We start from a helical minibinder of 93 residues that lays its third helix across the target, with some support from its second. The target is signal peptidase I from Actinomycetota, possibly just one domain of it. Every structure here is a computer model, and every effect on binding is predicted from those models rather than measured.

Here is the target: MNNQSKHFGNANKEGLDHRGWIVGHFMEQDDVRHSNEVEIKWGAHPAGDKRASWVDEEYRTTVLLLIQGKFHINLDSESYVLENEGDYVMWGQGVSHSWRAELDSTVITVRWPSIS

And here is the starting binder: NDWSEFFKKLSSQILSELEKVYDKAKNKVLIAKKKGKHISDKELDELKNAVNKILARFVKEYGSQLSEKQKNFIQNMADEYVDLIEELVRKSR

The predicted pose of the binder on its target:
């Protein structure tokens, strides 16, 4: 039960409310987690989880940061492996991406803007 | 992390329903284009909410039989379809 100015929670416990997203335009307008400027996802990926298809020509700027695990990111023709706590990758508009989790992995995704 | 026959069948059912929402989005884009129009932000939100409702229903019905990893897998599957629908609609504009 939230008031308009504050929220305390746990992303793992709240996870399915918005498919892991905890900040963004999809929150109620009177919720402090509502934003048109940024959206944030807590991504819990079991080992072997991967995108079935690429996201083409993302219109957002995105940062993906590893909390733990081993997580592969492909950006256009480049591949990166995130395997140390704090490893991150950032990409801008027009970059296609895909990913896969080699180990059970937790990542934070921050991207902007957050618009419908 | 158990890929039992139960979870494989459940995942296939979820995927089938997600594909129907994606097909609905494709049809809406096609119809809008024939009329010289675009899918509105409200219509896009309704499509995204249809995905959310599918996920919520399966978690409500089967969640007690699913591990945390299995719940995370289907959540990520649904989130992928939200991205695909968004991409489809935005490219049509």
């Amino acid at each position: 039960m939230n008031n308009q100015s504050k929220h305390f929670g746990n992303a793992n416990k709240e996870g399915l409310d918005h498919r892991g997203w905890i900040v963004g335009h999809f929150m109620e307008q009177d919720d402090v987690r509502h934003s048109n400027e940024v959206e944030i996802k807590w991504g819990a990926h079991p080992a072997g989880d991967k995108r079935a298809s690429w996201v083409d020509e993302e219109y957002r700027t995105t940062v993906l940061l590893l909390i733990q695990g081993k997580f592969h990111i492909n950006l256009d023709s480049e591949s990166y492996v995130l395997e140390n706590e704090g490893d991150y990758v950032m990409w801008g508009q027009g970059v296609s991406h895909s990913w896969r989790a080699e180990l059970d992995s937790t990542v934070i995704t921050v991207r902007w803007p957050s618009i419908s | 992390n158990d890929w039992s026959e139960f979870f494989k069948k459940l995942s296939s059912q979820i995927l089938s329903e997600l594909e129907k929402v994606y097909d609905k989005a494709k049809n809406k884009v096609l119809i809008a284009k024939k009329k010289g129009k675009h899918i509105s932000d409200k219509e896009l939100d309704e499509l995204k909410n249809a995905v959310n409702k599918i996920l919520a229903r399966f978690v409500k019905e089967y969640g007690s039989q699913l591990s945390e990893k299995q719940k995370n897998f289907i959540q990520n599957m649904a989130d992928e379809y939200v991205d695909l629908i968004e991409e489809l609609v935005r490219k049509s504009r």

Let's walk along that third helix. Its early turns lie by the target's Ala44, His45 and Pro46. Its acidic middle faces the target's Arg19, Lys41, Arg51 and Arg111, and its far end reaches a target loop carrying Tyr59. Each variant is built on the running best, which for now is this starting design.

We begin with D83E. The binder's Asp83 forms salt bridges with the target's Arg51 and Arg111. What D83E does to predicted binding is leave it about as it is. Glu83 pairs with the same arginines, which suggests that the site tolerates a longer side chain carrying the same charge. We stay with the starting design.

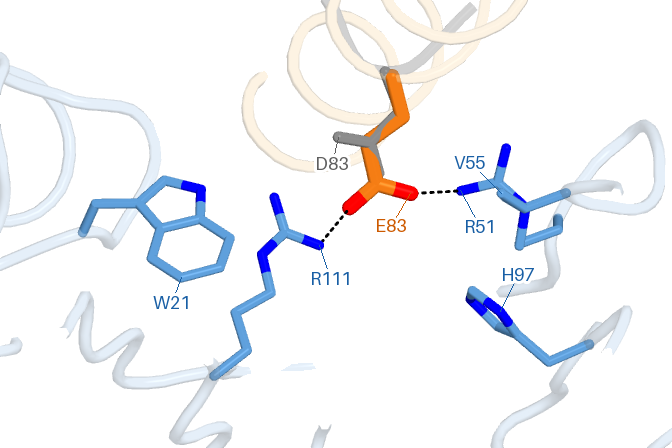
Here is D83E, with the old side chain in gray, the new one in orange, and target residues including Arg51 and Arg111 in blue. Throughout, dashed lines are the polar contacts of just the one model drawn; a bond that most other predictions lack is treated as absent in the text.

Now take N72L. The binder's Asn72 rests against the target's Ala44 and Pro46. The N72L mutant is expected to bind more avidly than the running best. Leu72 has the same partners, and the binder's neighboring Phe73 now meets Pro46 too. Alanine and proline offer a nonpolar surface, which plausibly suits leucine better than a polar amide. We carry N72L forward.

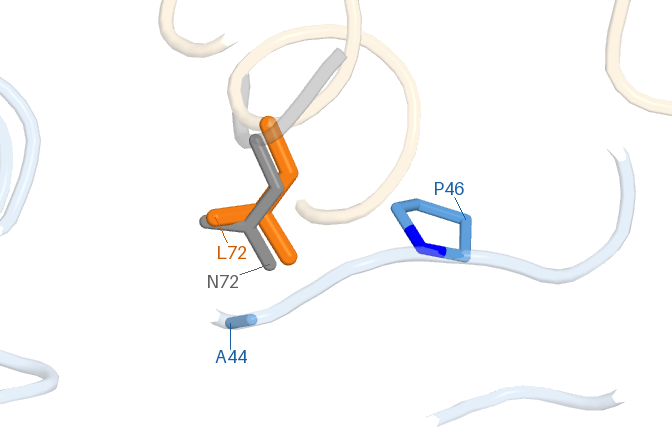
N72L is shown beside the target's Ala44 and Pro46.

At the far end of the helix we have R90H. The binder's Arg90 hydrogen-bonds to the target's Tyr59 and lies against that ring and Ile115. In the prediction, the R90H variant performs better than the running best. His90 makes the same contacts, so they alone don't explain the gain. The cause may lie in shifts elsewhere: the binder's Glu86 picks up a salt bridge to the target's Arg111, and the binder's Glu87 no longer sits near the negative charge of the target's Asp56. R90H joins N72L.

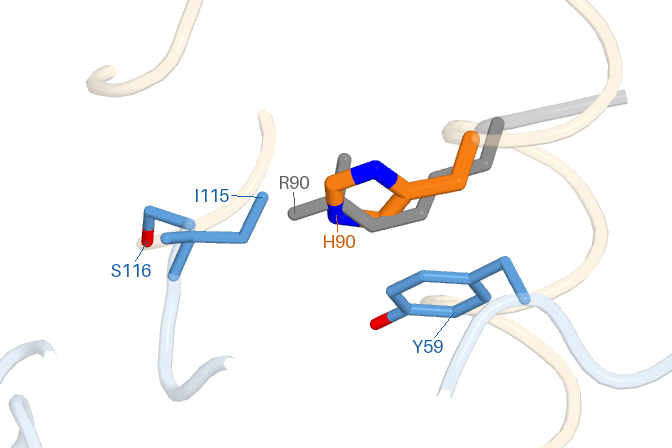
R90H is shown with the target's Tyr59, Ile115 and Ser116.

Next door is K91R. The binder's Lys91 only grazes the target's Asp56 and Glu57. Computationally, the binder carrying K91R binds comparably to the running best. Arg91 is just as peripheral, and trading one positive side chain for another probably matters little with so slight a contact. We keep lysine.

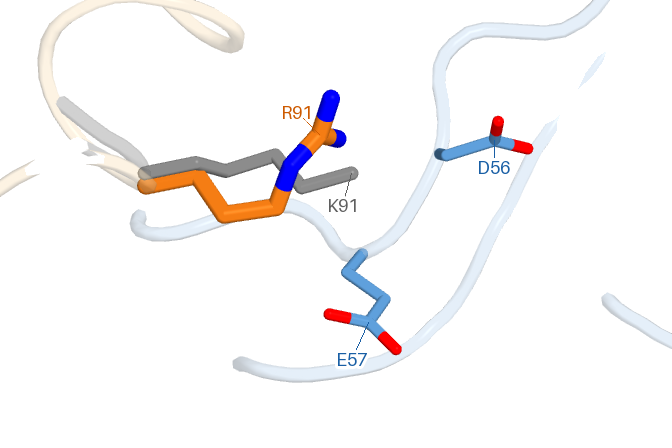
K91R appears next to the target's Asp56 and Glu57.

Consider a pair, N76Q+D83A. The binder's Asn76 hydrogen-bonds to the target's His45, Asp49 and Ala44 backbone, while Asp83 pairs with the target's Arg51 and Arg111. The N76Q+D83A variant is predicted to bind far less strongly, and we set it aside. It cannot be placed reliably on the target, so there are no new contacts to read. A longer amide may overshoot its partners, and alanine cannot form salt bridges, but we can't separate the two effects.

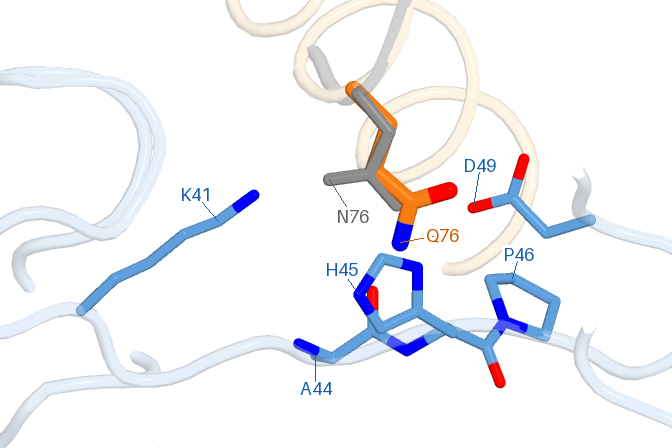
N76Q is laid onto the earlier design's pose, near the target's Ala44, His45 and Asp49.

Another pair is E86D+E87L. The binder's Glu86 forms salt bridges with the target's Arg60 and Arg111, while Glu87 touches the target's Val55 and sits close to its similarly charged Glu58. Following E86D+E87L, the binder is predicted to hold the target more strongly. Asp86 keeps Arg60, gives up Arg111, and both touches and hydrogen-bonds to the target's Tyr59. Leu87 settles against Val55, Glu58 and Tyr59. Swapping charge repulsion for nonpolar packing is an appealing explanation, though the shorter acid could contribute as well. Both changes enter the running best.

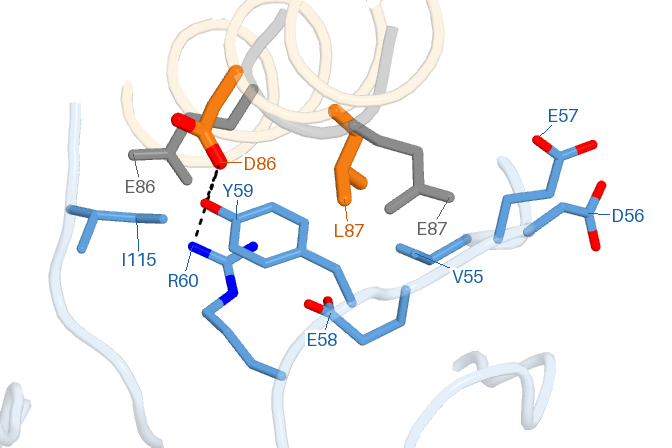
E86D+E87L is shown with target residues including Val55, Glu58, Tyr59 and Arg60.

In the middle of the helix we come to D79V. The binder's Asp79 forms salt bridges with the target's Arg19 and Lys41 and a hydrogen bond with its Trp21. What D79V does to computed binding is weaken it sharply. Val79 merely touches Arg19, and the binder's second helix loses its contacts with the target's Ser116. This positively charged site appears to need a carboxylate, so Asp79 stays.

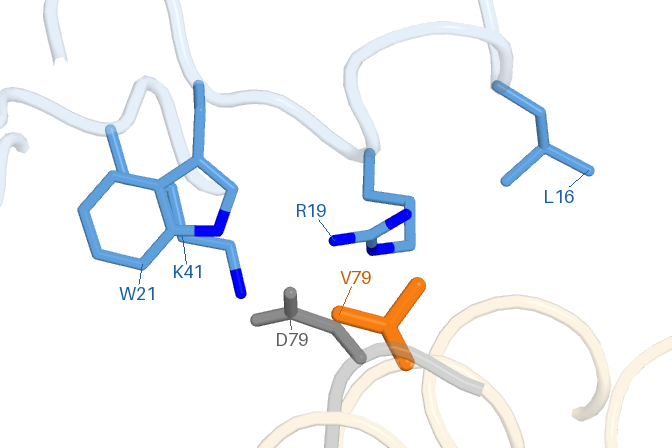
D79V appears among the target's Leu16, Arg19, Trp21 and Lys41.

What about H90Y? The binder's His90 hydrogen-bonds to the target's Tyr59 and nestles against it and Ile115. The H90Y mutant should, by prediction, bind far less avidly than the running best. Tyr90 still touches Tyr59 but loses the hydrogen bond and Ile115, and the binder's Glu80 gives up some of its contacts too. The larger ring may fit poorly enough to disturb the helix farther along. We keep histidine.

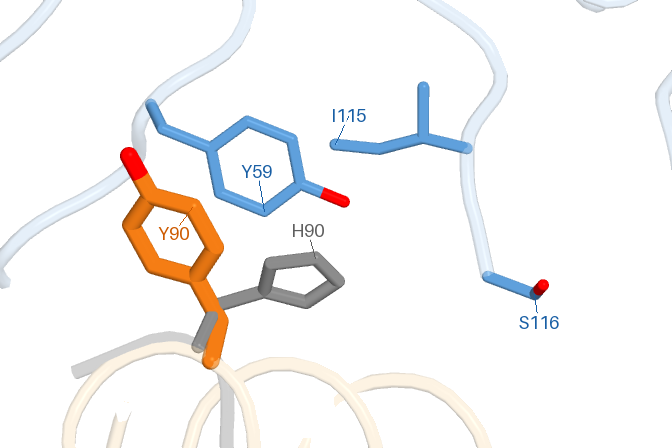
H90Y is shown beside the target's Tyr59, Ile115 and Ser116.

Now E80R. The binder's Glu80 lies against the target's Arg51 and Ala52 and hydrogen-bonds to the backbone of Ala52 and Ser53. In the model, the E80R variant performs far worse than the running best, and no dependable bound arrangement emerges. Arginine's side chain cannot accept hydrogen bonds from backbone amides, and it would bring positive charge up to Arg51, either of which could be responsible. Glu80 remains.

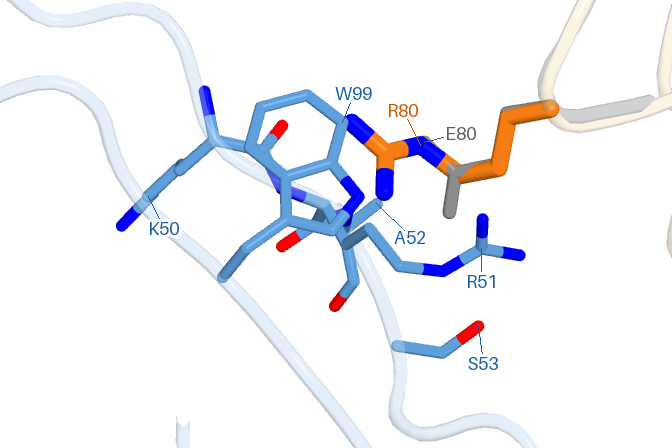
E80R is laid onto the earlier design's pose, by the target's Arg51, Ala52 and Ser53.

Q75R+H90T changes two distant sites. The binder's Gln75 touches the target's Leu16 and Arg19 and hydrogen-bonds to the Leu16 backbone, while His90 engages the target's Tyr59 and Ile115. Computationally, the binder carrying Q75R+H90T binds much less favorably than the running best. Arg75 keeps its packing without the hydrogen bond, and Thr90 is left simply touching Tyr59. Lost hydrogen bonding at either site could matter, and we take neither change.

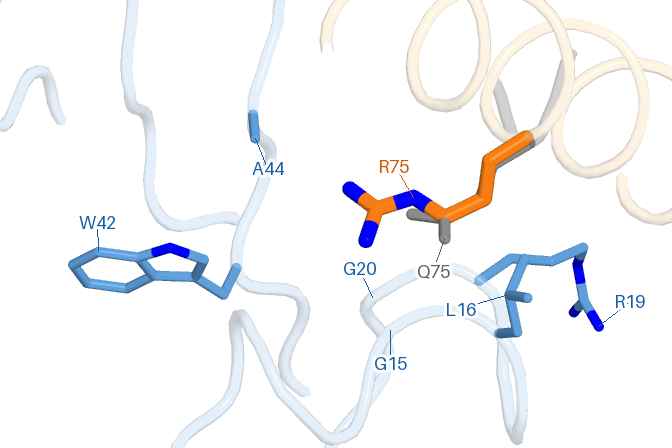
Q75R is shown with target residues including Leu16 and Arg19.

Then we have D79E+D83Q. The binder's Asp79 engages the target's Arg19, Trp21 and Lys41, and Asp83 by now pairs with the target's Arg51, Arg60 and Arg111. The D79E+D83Q variant is expected to bind far less strongly, and its position on the target is uncertain. The extra length at 79 might spoil a close fit, or the neutral amide at 83 might leave the arginines without a countercharge. We keep both aspartates.

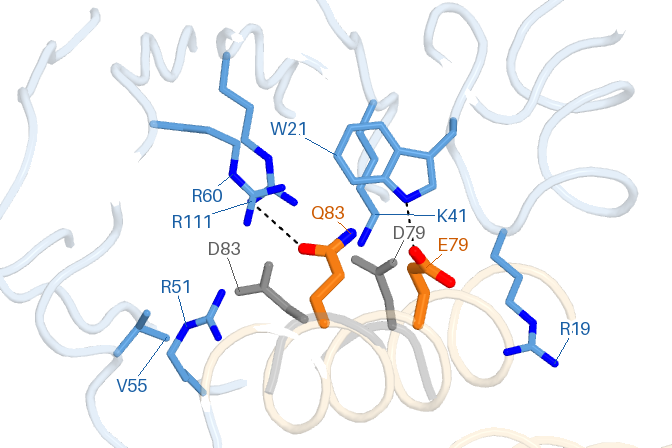
D79E+D83Q is shown with target residues including Arg19, Lys41, Arg51, Arg60 and Arg111.

Let's look at V82I. The binder's Val82 leans on the target's Arg19. Following V82I, the binder is predicted to bind more weakly. Ile82 leans on the same arginine, while the binder's Glu80 loses its hydrogen bond to the target's Ser53 backbone. Perhaps the added bulk nudges the helix. Valine stays.

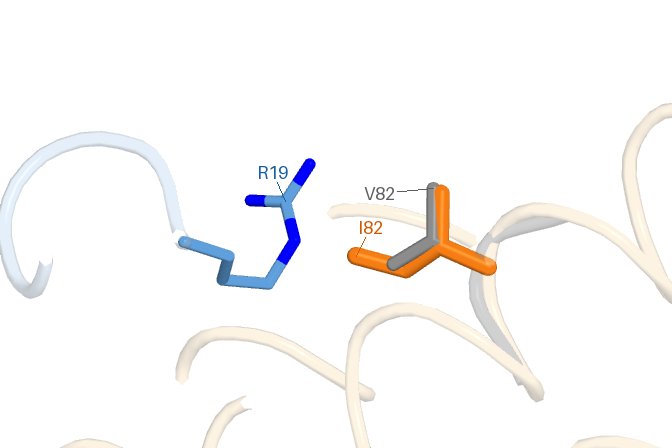
V82I appears beside the target's Arg19.

Next is F73L+D83S. The binder's Phe73 covers the target's Pro46 and Asp49, and Asp83 faces the target's arginine cluster. What F73L+D83S does to predicted binding is weaken it greatly, leaving no trustworthy pose to inspect. Removing the charge at 83 is again a suspect, but so is losing the broad aromatic surface at 73. The running best is unchanged.

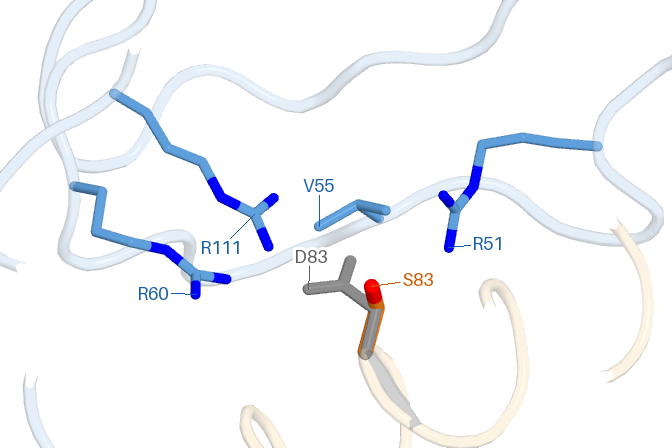
D83S is laid onto the earlier design's pose, with the target's Arg51, Val55, Arg60 and Arg111.

Now take N76M. Recall that the binder's Asn76 hydrogen-bonds to the target's Ala44 backbone, His45 and Asp49. The N76M mutant is expected to bind much less avidly than the running best. Met76 lies against the target's Lys41 and Gly43 instead, and the whole binder shifts, losing its contacts with the target's Ser116. The asparagine's hydrogen bonds probably help hold the helix in register, and we retain it.

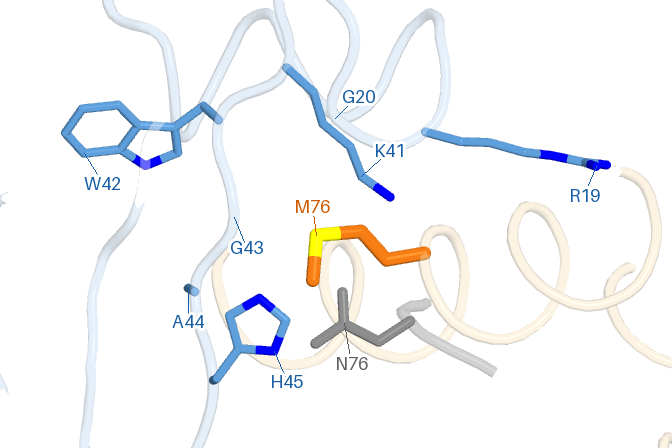
N76M is shown with target residues including Lys41, Gly43, Ala44 and His45.

One position back is Q75D. The binder's Gln75 reaches the backbone of the target's Leu16 and rests on Leu16 and Arg19. Against the target, the Q75D variant is predicted to perform far worse than the running best. Asp75 hardly reaches either residue, and the binder again loses touch with the target's Ser116. Aspartate is short, and the longer arginine also missed the backbone hydrogen bond, so the site seems to suit glutamine's particular reach and amide. Gln75 stays.

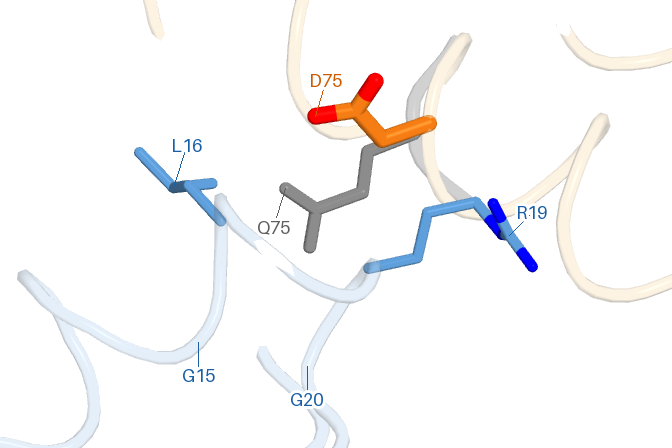
Q75D appears with the target's Gly15, Leu16, Arg19 and Gly20.

With V82Q we return to the binder's Val82 and its contact with the target's Arg19. Computationally, the binder carrying V82Q binds far less favorably than the running best. Gln82 still touches Arg19, and the binder's Asp41 slips off the target's Ser116, which hardly explains so large a drop. Taken with isoleucine, it suggests a preference for a small nonpolar side chain, and we keep valine.

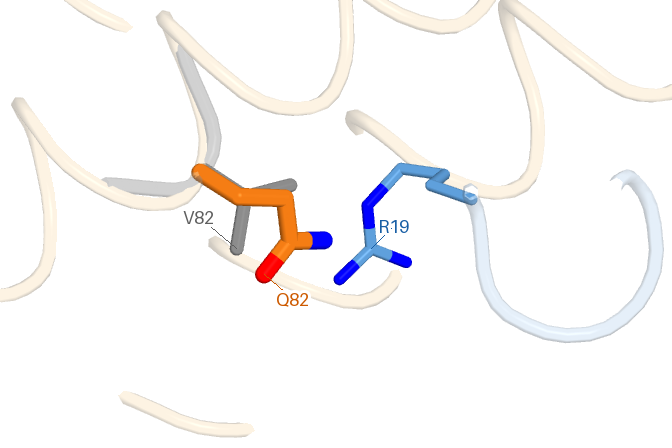
V82Q is shown next to the target's Arg19.

Consider L87K. The binder's Leu87 sits against the target's Val55, Glu58 and Tyr59. The L87K variant is predicted to bind far less strongly, with no reliable placement on the target. You might have expected lysine to pair with Glu58, but the site seems to favor nonpolar packing over either charge. Leucine stays.

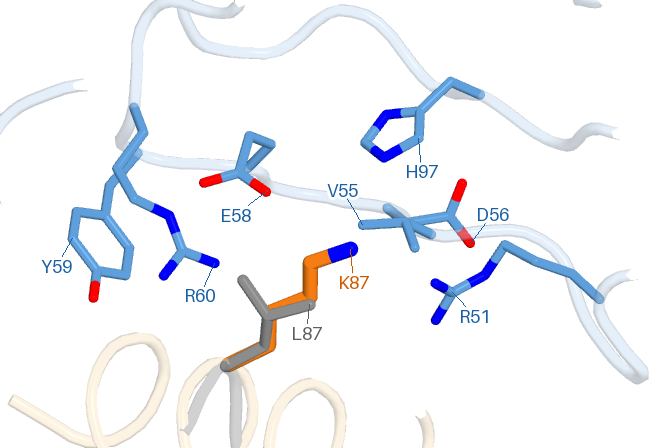
L87K is laid onto the earlier design's pose, near the target's Val55, Glu58 and Tyr59.

The best design overall therefore carries N72L+E86D+E87L+R90H. It is predicted to bind far better than the start, and its interface is modelled with confidence.

Here is its sequence: NDWSEFFKKLSSQILSELEKVYDKAKNKVLIAKKKGKHISDKELDELKNAVNKILARFVKEYGSQLSEKQKLFIQNMADEYVDLIDLLVHKSR

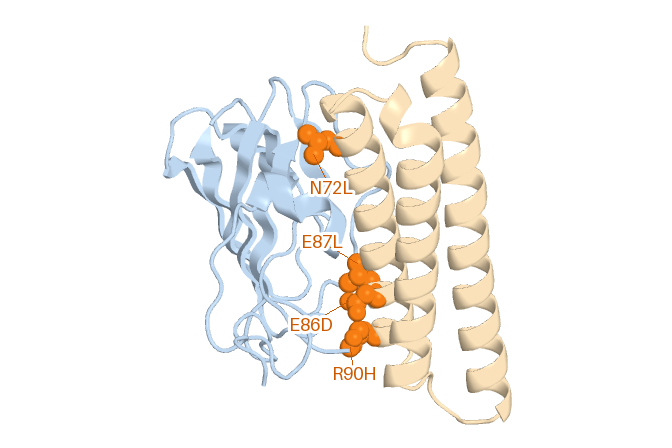
The whole final complex has the target in pale blue, the binder in pale orange, and the side chains that differ from the start as orange spheres.

So what does this target want from a binder? The predictions favor a helix with an acidic middle: Asp79 for the target's Arg19, Trp21 and Lys41, Glu80 for the backbone of its Ala52 and Ser53, and an acid at 83 for its arginine cluster. Either acid serves at 83, though the need for charge there is an inference, since it is only ever removed alongside another change. Just before this stretch, they favor the binder's amides Gln75 and Asn76, which hydrogen-bond to the target's backbone.

On either side of that polar core, the predictions favor packing. Leu72 suits the target's Ala44 and Pro46, Leu87 together with Asp86 suits the target's loop from Val55 to Arg60, and His90 suits its Tyr59 and Ile115. At the binder's edge, position 91 takes lysine or arginine alike. What the predictions advise against in the binder is replacing Asn76 or Asp79 with a nonpolar side chain, putting a short acid at 75, bringing positive charge to 80 or 87, and enlarging Val82 or His90.